Interviewer: The target is a DUF866-domain-containing protein from the saccharomyceta fungi, possibly just one domain of it, and the binder is a nanobody.

Target sequence: MPLALALSAELTGVTDLQPVDSPDSPYIYSFKLECTSCRETHPNFVDLTAYEMHDLSGSRGEANFVWRCRSCRRESSASFKAKPVPYTIEDSAKWKNVVEFEVRGLEFTEFKVEGPWTCKSEANGAIFEEVDLSQGEWFDYDEKAGEEVMITDVKWQIRRS

Starting nanobody: QVQLVESGGGMVQPGGSLRLSCAASGFTFRYSAMAWVRRAPGKGPEWVSTISYSSKKIYYADSVKGRFTISRDNAKNTLYLQMNSLKPEDTALYYCARAPGGSARLGLRGLAYWGQGTQVTVSS

Here is the predicted structure of the unmutated complex.
Amino acid sequence: MPLALALSAELTGVTDLQPVDSPDSPYIYSFKLECTSCRETHPNFVDLTAYEMHDLSGSRGEANFVWRCRSCRRESSASFKAKPVPYTIEDSAKWKNVVEFEVRGLEFTEFKVEGPWTCKSEANGAIFEEVDLSQGEWFDYDEKAGEEVMITDVKWQIRRS
Amino acid sequence: QVQLVESGGGMVQPGGSLRLSCAASGFTFRYSAMAWVRRAPGKGPEWVSTISYSSKKIYYADSVKGRFTISRDNAKNTLYLQMNSLKPEDTALYYCARAPGGSARLGLRGLAYWGQGTQVTVSS
Repeated sequence: MPLALALSAELTGVTDLQPVDSPDSPYIYSFKLECTSCRETHPNFVDLTAYEMHDLSGSRGEANFVWRCRSCRRESSASFKAKPVPYTIEDSAKWKNVVEFEVRGLEFTEFKVEGPWTCKSEANGAIFEEVDLSQGEWFDYDEKAGEEVMITDVKWQIRRS
Repeated sequence: QVQLVESGGGMVQPGGSLRLSCAASGFTFRYSAMAWVRRAPGKGPEWVSTISYSSKKIYYADSVKGRFTISRDNAKNTLYLQMNSLKPEDTALYYCARAPGGSARLGLRGLAYWGQGTQVTVSS
């Protein structure tokens, strides 16, 4: 089943908002999940990265995340379908799918944003690193443009794609 | 719950030094920018310094530049302010705060979570 993590945010003076995600510094996605067979929930957030692979039972390949429901004992999985899609100034205040998953036997029910994002100045392309979205907003100053920049009203949604 | 607990204040003579500490909990400290703010008697808050979470970006108010040094230990979830060459005008209640970003031009903007503060008194 294809699922997406969707983002809505107001961008002022910045564009190209995306997670810091590379083999040397993988972004860690944190989700709550539910088993689709028995509706059992995992008690804690689980962590996924695009650069880790785990074996499925019976030599049936691999996935980024593998989980066995403690209640019904079924094996479930999730995999990233593509690289994260940047959220741009043209997307501002609109919902956009920024990460897509193929899931089997589970659904994600809640996302917790942690860890670094990047964006760049709309006016001049200067890079802003260490963007922390966990407070629902972020502010900085664009020295070349002489203006304040911001990301506000940060919202997350998990939806079918 | 976000908790910020400042310590290390006290009384010193002009020219003296103090080191303030801020113990943080209830949020992911290693990904948060942090700031020091002070409130002198009878005055509103004044931004002192900001540090990004990797310590690559550090900013100071002009009034403390060259005398104060902000630092952090992400393994201990602790923010520091080393204060040297203290002056009577540095007398204030000093707070640490969680910052949304790192620019000096933002000052107090977006500082939503503050501790209870630690008193610094500089007098002869």

Where do they meet?

Designer: On an acidic surface of loops and strands. The nanobody's CDR1 loop lies by target residues Glu114 to Pro116, CDR2 by Glu130, and CDR3 along a stretch from Asp132 to Glu148 that includes the aromatic Phe139 and Tyr141. Numbering is sequential along each chain, not by an antibody scheme. All structures and outcomes here are computed predictions, untested by experiment.

Interviewer: Each trial builds on the best design so far. What does the first, S54Y+R105I, do?

Designer: It is predicted to impair binding severely. In the starting nanobody, Ser54 hydrogen-bonds to target Glu130, while Arg105 hydrogen-bonds to target Tyr141 and forms a salt bridge with Glu143. The variant cannot be placed reliably, so its contacts are unknown, though isoleucine cannot supply that salt bridge.

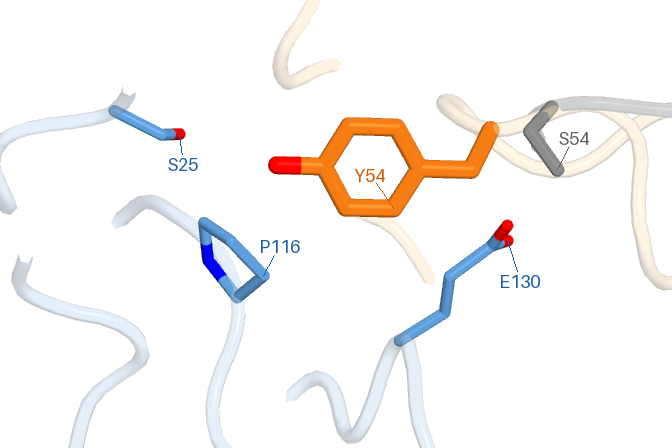
The S54Y substitution, with the old side chain in gray, the new one in orange, and target Ser25, Pro116 and Glu130 in blue. Throughout, dashed lines are the polar contacts of just the one model drawn; the description keeps to bonds found in a majority of the models.

Interviewer: What about Y53M+P100L?

Designer: The modelled interaction gets stronger, and both substitutions carry forward. In CDR3, Pro100 touches only target Phe139, whereas leucine also reaches Gln135 and Glu137. In CDR2, Met53 keeps the tyrosine's contacts with target Pro116 and Glu130. Leucine's broader fit is a plausible explanation, but the trial does not separate the two changes.

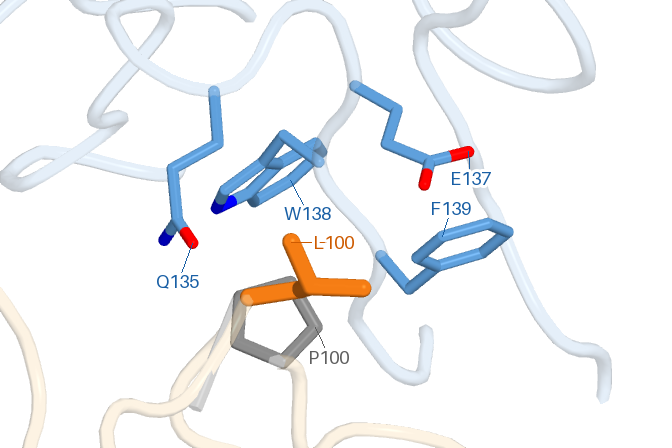
P100L beside target Gln135, Glu137, Trp138 and Phe139.

Interviewer: How does R98S+L100R fare?

Designer: It underperforms badly in silico. The binder's new Arg100 forms a salt bridge with target Glu137 but gives up leucine's contact with Gln135. Shortening binder Arg98 to serine removes a hydrogen bond to target Ser134 and most of its contact with Gln135. The added charge pair apparently cannot make up for a looser hold on that loop.

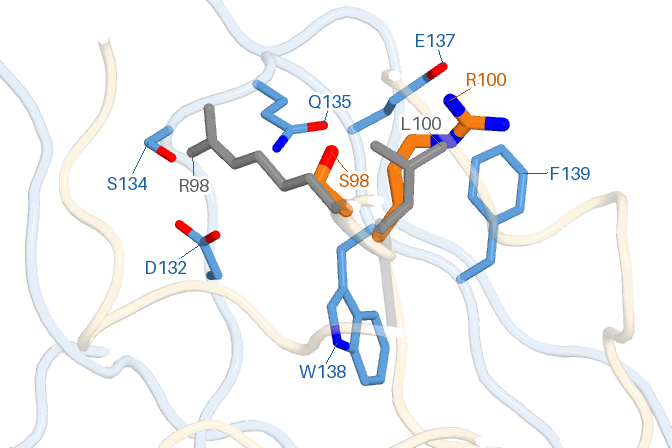
R98S+L100R with target Asp132, Ser134, Gln135, Glu137 and Phe139.

Interviewer: And M53Y+L106G?

Designer: That pair is predicted to destabilize the complex greatly. Binder Leu106 rests against target Phe139 and Glu148, and glycine, lacking a side chain, makes no lasting contact. The restored binder Tyr53 holds target Glu130 but here misses Pro116. Lost packing may outweigh the hydrogen bonds that appear elsewhere in CDR3.

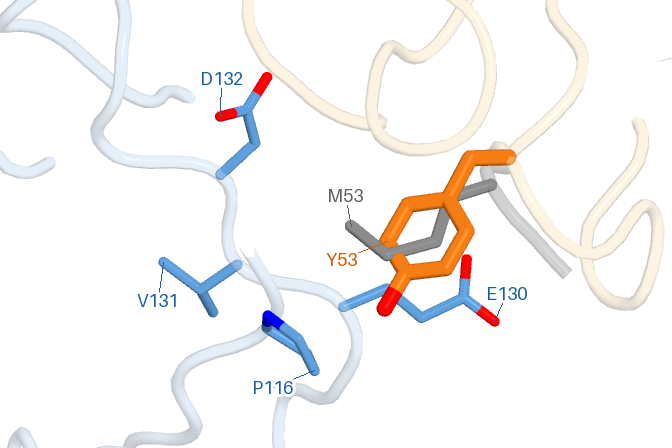
M53Y near target Pro116, Glu130, Val131 and Asp132.

Interviewer: What happens with Y31F+G102S?

Designer: It is predicted to improve binding and becomes the best design so far. In CDR1, Phe31 covers target Glu114, Gly115 and Pro116 just as tyrosine does, so the hydroxyl looks dispensable. In CDR3, Gly102 only grazes the target, while serine hydrogen-bonds to Asp140. Neighboring CDR3 contacts shift too, so the gain cannot be assigned to that bond alone.

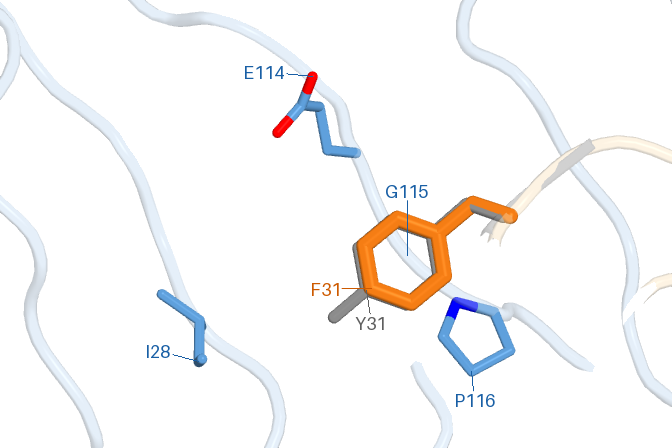
Y31F with target Ile28, Glu114, Gly115 and Pro116.

Interviewer: What comes of T28H+S54H?

Designer: The modelled interaction gets much weaker. Binder His28 keeps threonine's hydrogen bond to target Glu114. Binder Ser54 bonds to target Glu130 through its hydroxyl, but histidine does so only through its backbone. A small hydroxyl may suit that carboxylate better, and some CDR3 packing is lost. Still, binder Lys56 gains a salt bridge to target Glu129, and the contacts do not fully explain so large a drop.

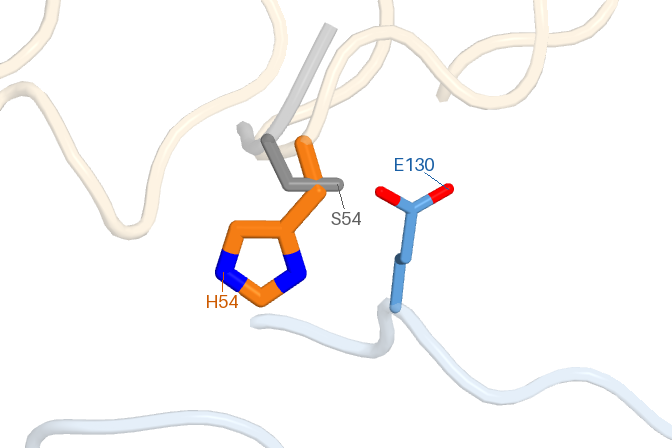
S54H next to target Glu130.

Interviewer: How about F31H+R109Q?

Designer: This is predicted to weaken binding sharply. Binder His31 gains a hydrogen bond to the backbone of target Gly115 but loses phenylalanine's contact with Pro116. In CDR3, Arg109 forms a salt bridge with target Glu148, which neutral glutamine scarcely reaches. Either the lost ring-against-proline contact or the lost charge could be responsible.

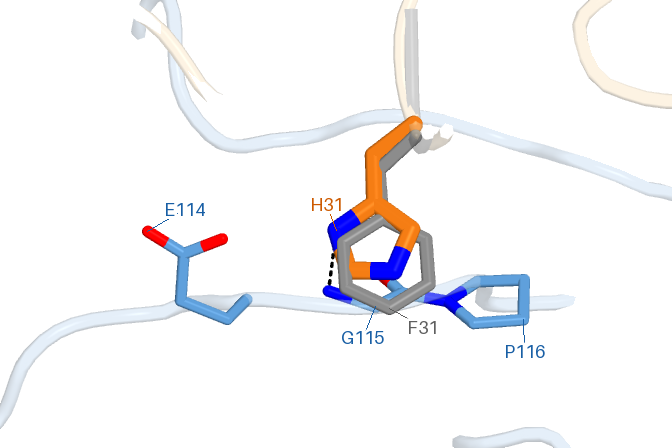
F31H alongside target Glu114, Gly115 and Pro116.

Interviewer: What does S54N+S103Y do?

Designer: In silico, it underperforms by a wide margin. Binder Asn54 still hydrogen-bonds to target Glu130, so the clearer change is in CDR3. There Ser103 nestles among target Phe139, Asp140 and Glu148, hydrogen-bonding to the last. Tyrosine lies against Asp140 and Tyr141 and loses that bond, perhaps because it is too large for serine's niche.

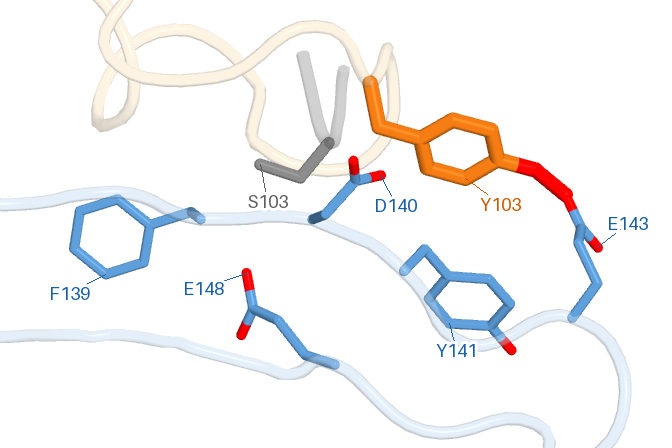
S103Y among target Phe139, Asp140, Tyr141, Glu143 and Glu148.

Interviewer: And T28R+F31T, both in CDR1?

Designer: The complex is predicted to be far less stable. Binder Arg28 turns a hydrogen bond with target Glu114 into a salt bridge, and Thr31 bonds to that glutamate's backbone. But threonine does not reach target Pro116 as phenylalanine does, and binder Ser102 loses its bond to target Asp140. As with histidine at position 31, added polar bonding seems a poor exchange for covering the proline.

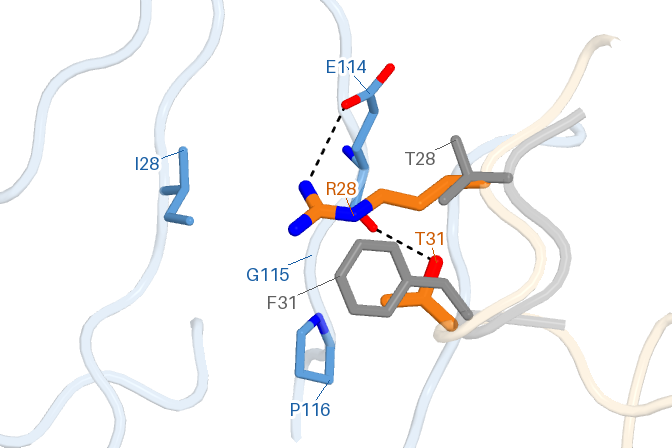
T28R+F31T with target Ile28, Glu114, Gly115 and Pro116.

Interviewer: What is the result of M53Y+L100P?

Designer: Restoring these starting residues is predicted to impair binding greatly. Binder Pro100 retains only target Phe139, losing leucine's contacts with Gln135 and Glu137. A backbone-to-backbone hydrogen bond with Phe139 also disappears, consistent with proline having no amide hydrogen to donate. Binder Tyr53 keeps methionine's contacts, which points toward position 100 without isolating it.

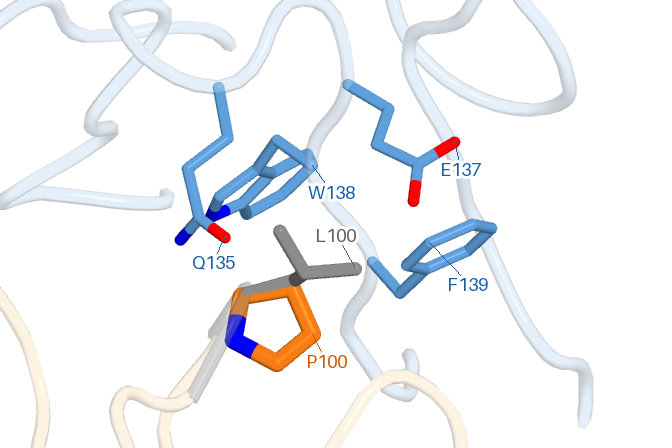
L100P beside target Gln135, Glu137, Trp138 and Phe139.

Interviewer: How does G101M+R109H turn out?

Designer: It makes the modelled interaction far weaker. Binder Met101 leans on target Phe139 and Asp140, where glycine makes little contact. However, binder His109, shorter than arginine and mostly neutral, loses the salt bridge to target Glu148. That echoes the glutamine variant and suggests the charge pair matters, although contacts elsewhere also slip.

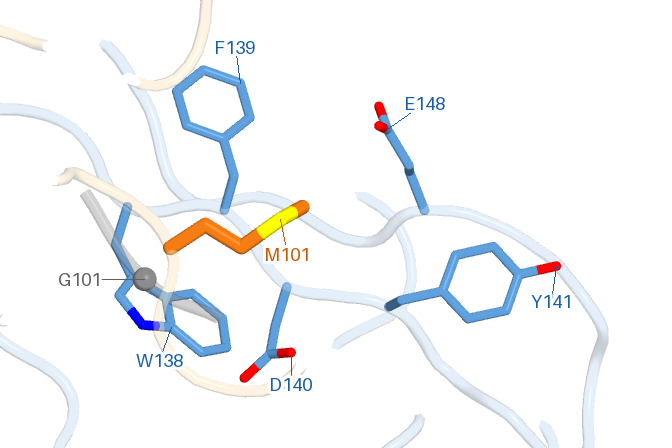
G101M with target Trp138, Phe139, Asp140, Tyr141 and Glu148.

Interviewer: What about S52H+S102H?

Designer: Predicted binding weakens a great deal. Binder Ser52 and Ser102 hydrogen-bond to target Glu130 and Asp140 respectively, while both histidines merely brush the surface. Binder Ala99 also loses its backbone bond to target Gln135. The rings may be too bulky to line up with the carboxylates as the hydroxyls do.

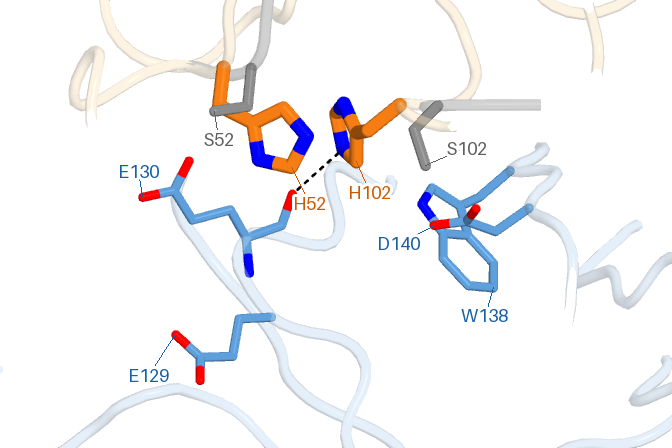
S52H+S102H near target Glu129, Glu130, Trp138 and Asp140.

Interviewer: And G101L+S103I?

Designer: This trial is predicted to destabilize the complex markedly. Binder Leu101 makes fuller contact with target Phe139 than glycine does, but Ile103 cannot form serine's hydrogen bond to target Glu148. The backbone bonds from binder Ala99 and Leu100 to target Gln135 and Phe139 vanish as well. The extra bulk may push CDR3 out of position.

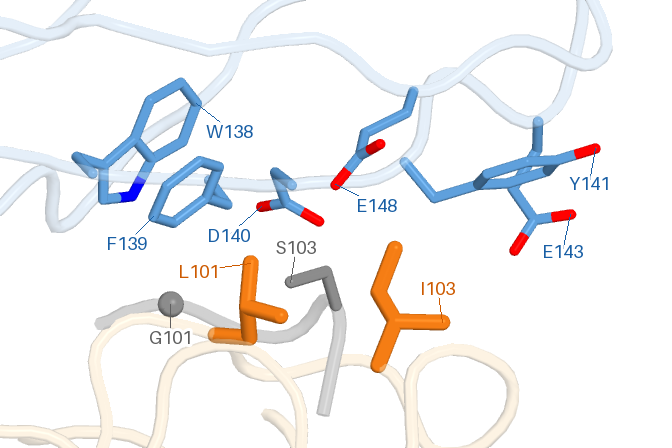
G101L+S103I among target Trp138, Phe139, Asp140, Tyr141 and Glu148.

Interviewer: What happens with F31G+S102R?

Designer: It heavily underperforms in silico. Glycine removes the binder's ring over target Glu114 to Pro116, and arginine replaces the serine that bonds to target Asp140. No trustworthy arrangement of the complex emerges, so there are no new contacts to interpret.

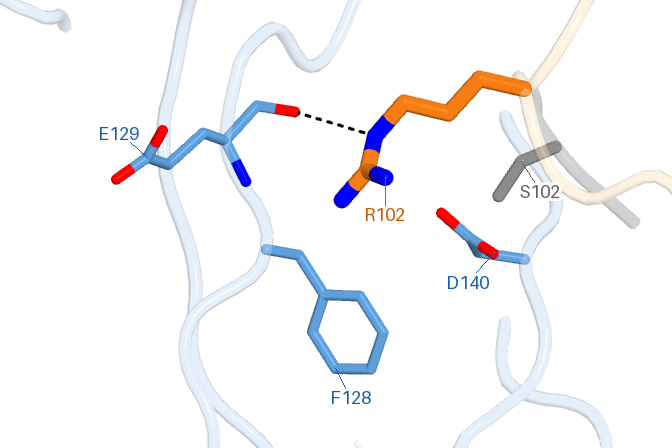
S102R with target Phe128, Glu129 and Asp140.

Interviewer: How does G110I+A112S fare?

Designer: It is predicted to strengthen binding, and both substitutions are kept. In CDR3, Gly110 has no stable target contact, while isoleucine settles against target Phe139. Binder Ala112 only skims target Gln135, while serine hydrogen-bonds to it. Together these additions seem to outweigh the losses, which include the salt bridge from binder Arg98 to target Asp132 and the bond from binder Ser102 to target Asp140.

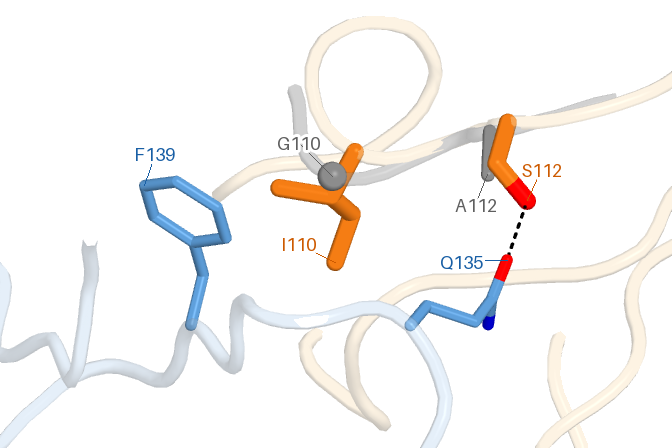
G110I+A112S beside target Gln135 and Phe139.

Interviewer: Which design is best overall?

Designer: The one carrying Y31F+Y53M+P100L+G102S+G110I+A112S. It far outperforms the start in silico, and its interface is predicted with confidence.

Its sequence is: QVQLVESGGGMVQPGGSLRLSCAASGFTFRFSAMAWVRRAPGKGPEWVSTISMSSKKIYYADSVKGRFTISRDNAKNTLYLQMNSLKPEDTALYYCARALGSSARLGLRILSYWGQGTQVTVSS

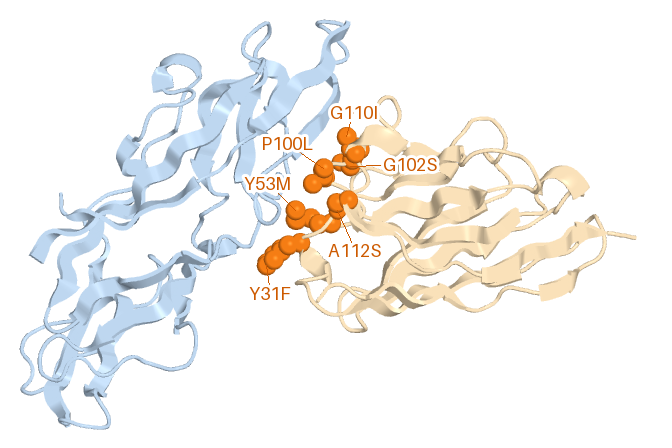
The whole final complex, with the target in pale blue, the binder in pale orange and the side chains that differ from the start as orange spheres.

Interviewer: So what does this target want from a binder?

Designer: The predictions favor nonpolar contact at two places, surrounded by polar partners, though paired substitutions make each position's role an inference. Around target Phe139, they favor aliphatic side chains at binder positions 100, 106 and 110. Over target Pro116, they favor the binder's Phe31 ring together with Met53.

Among the polar contacts, they favor keeping binder Arg105 and Arg109 opposite target Glu143 and Glu148, and Arg98 against target Ser134 and Gln135. Small hydroxyl side chains suit binder position 28 by target Glu114, positions 52 and 54 by Glu130, and position 112 by Gln135.

They disfavor bulky residues at binder positions 101 to 103, proline at 100, and stripping the side chain from 31 or 106. Although the site is acidic, no trial that introduces an arginine improves predicted binding, so they also argue against trading existing packing or hydrogen bonds for positive charge.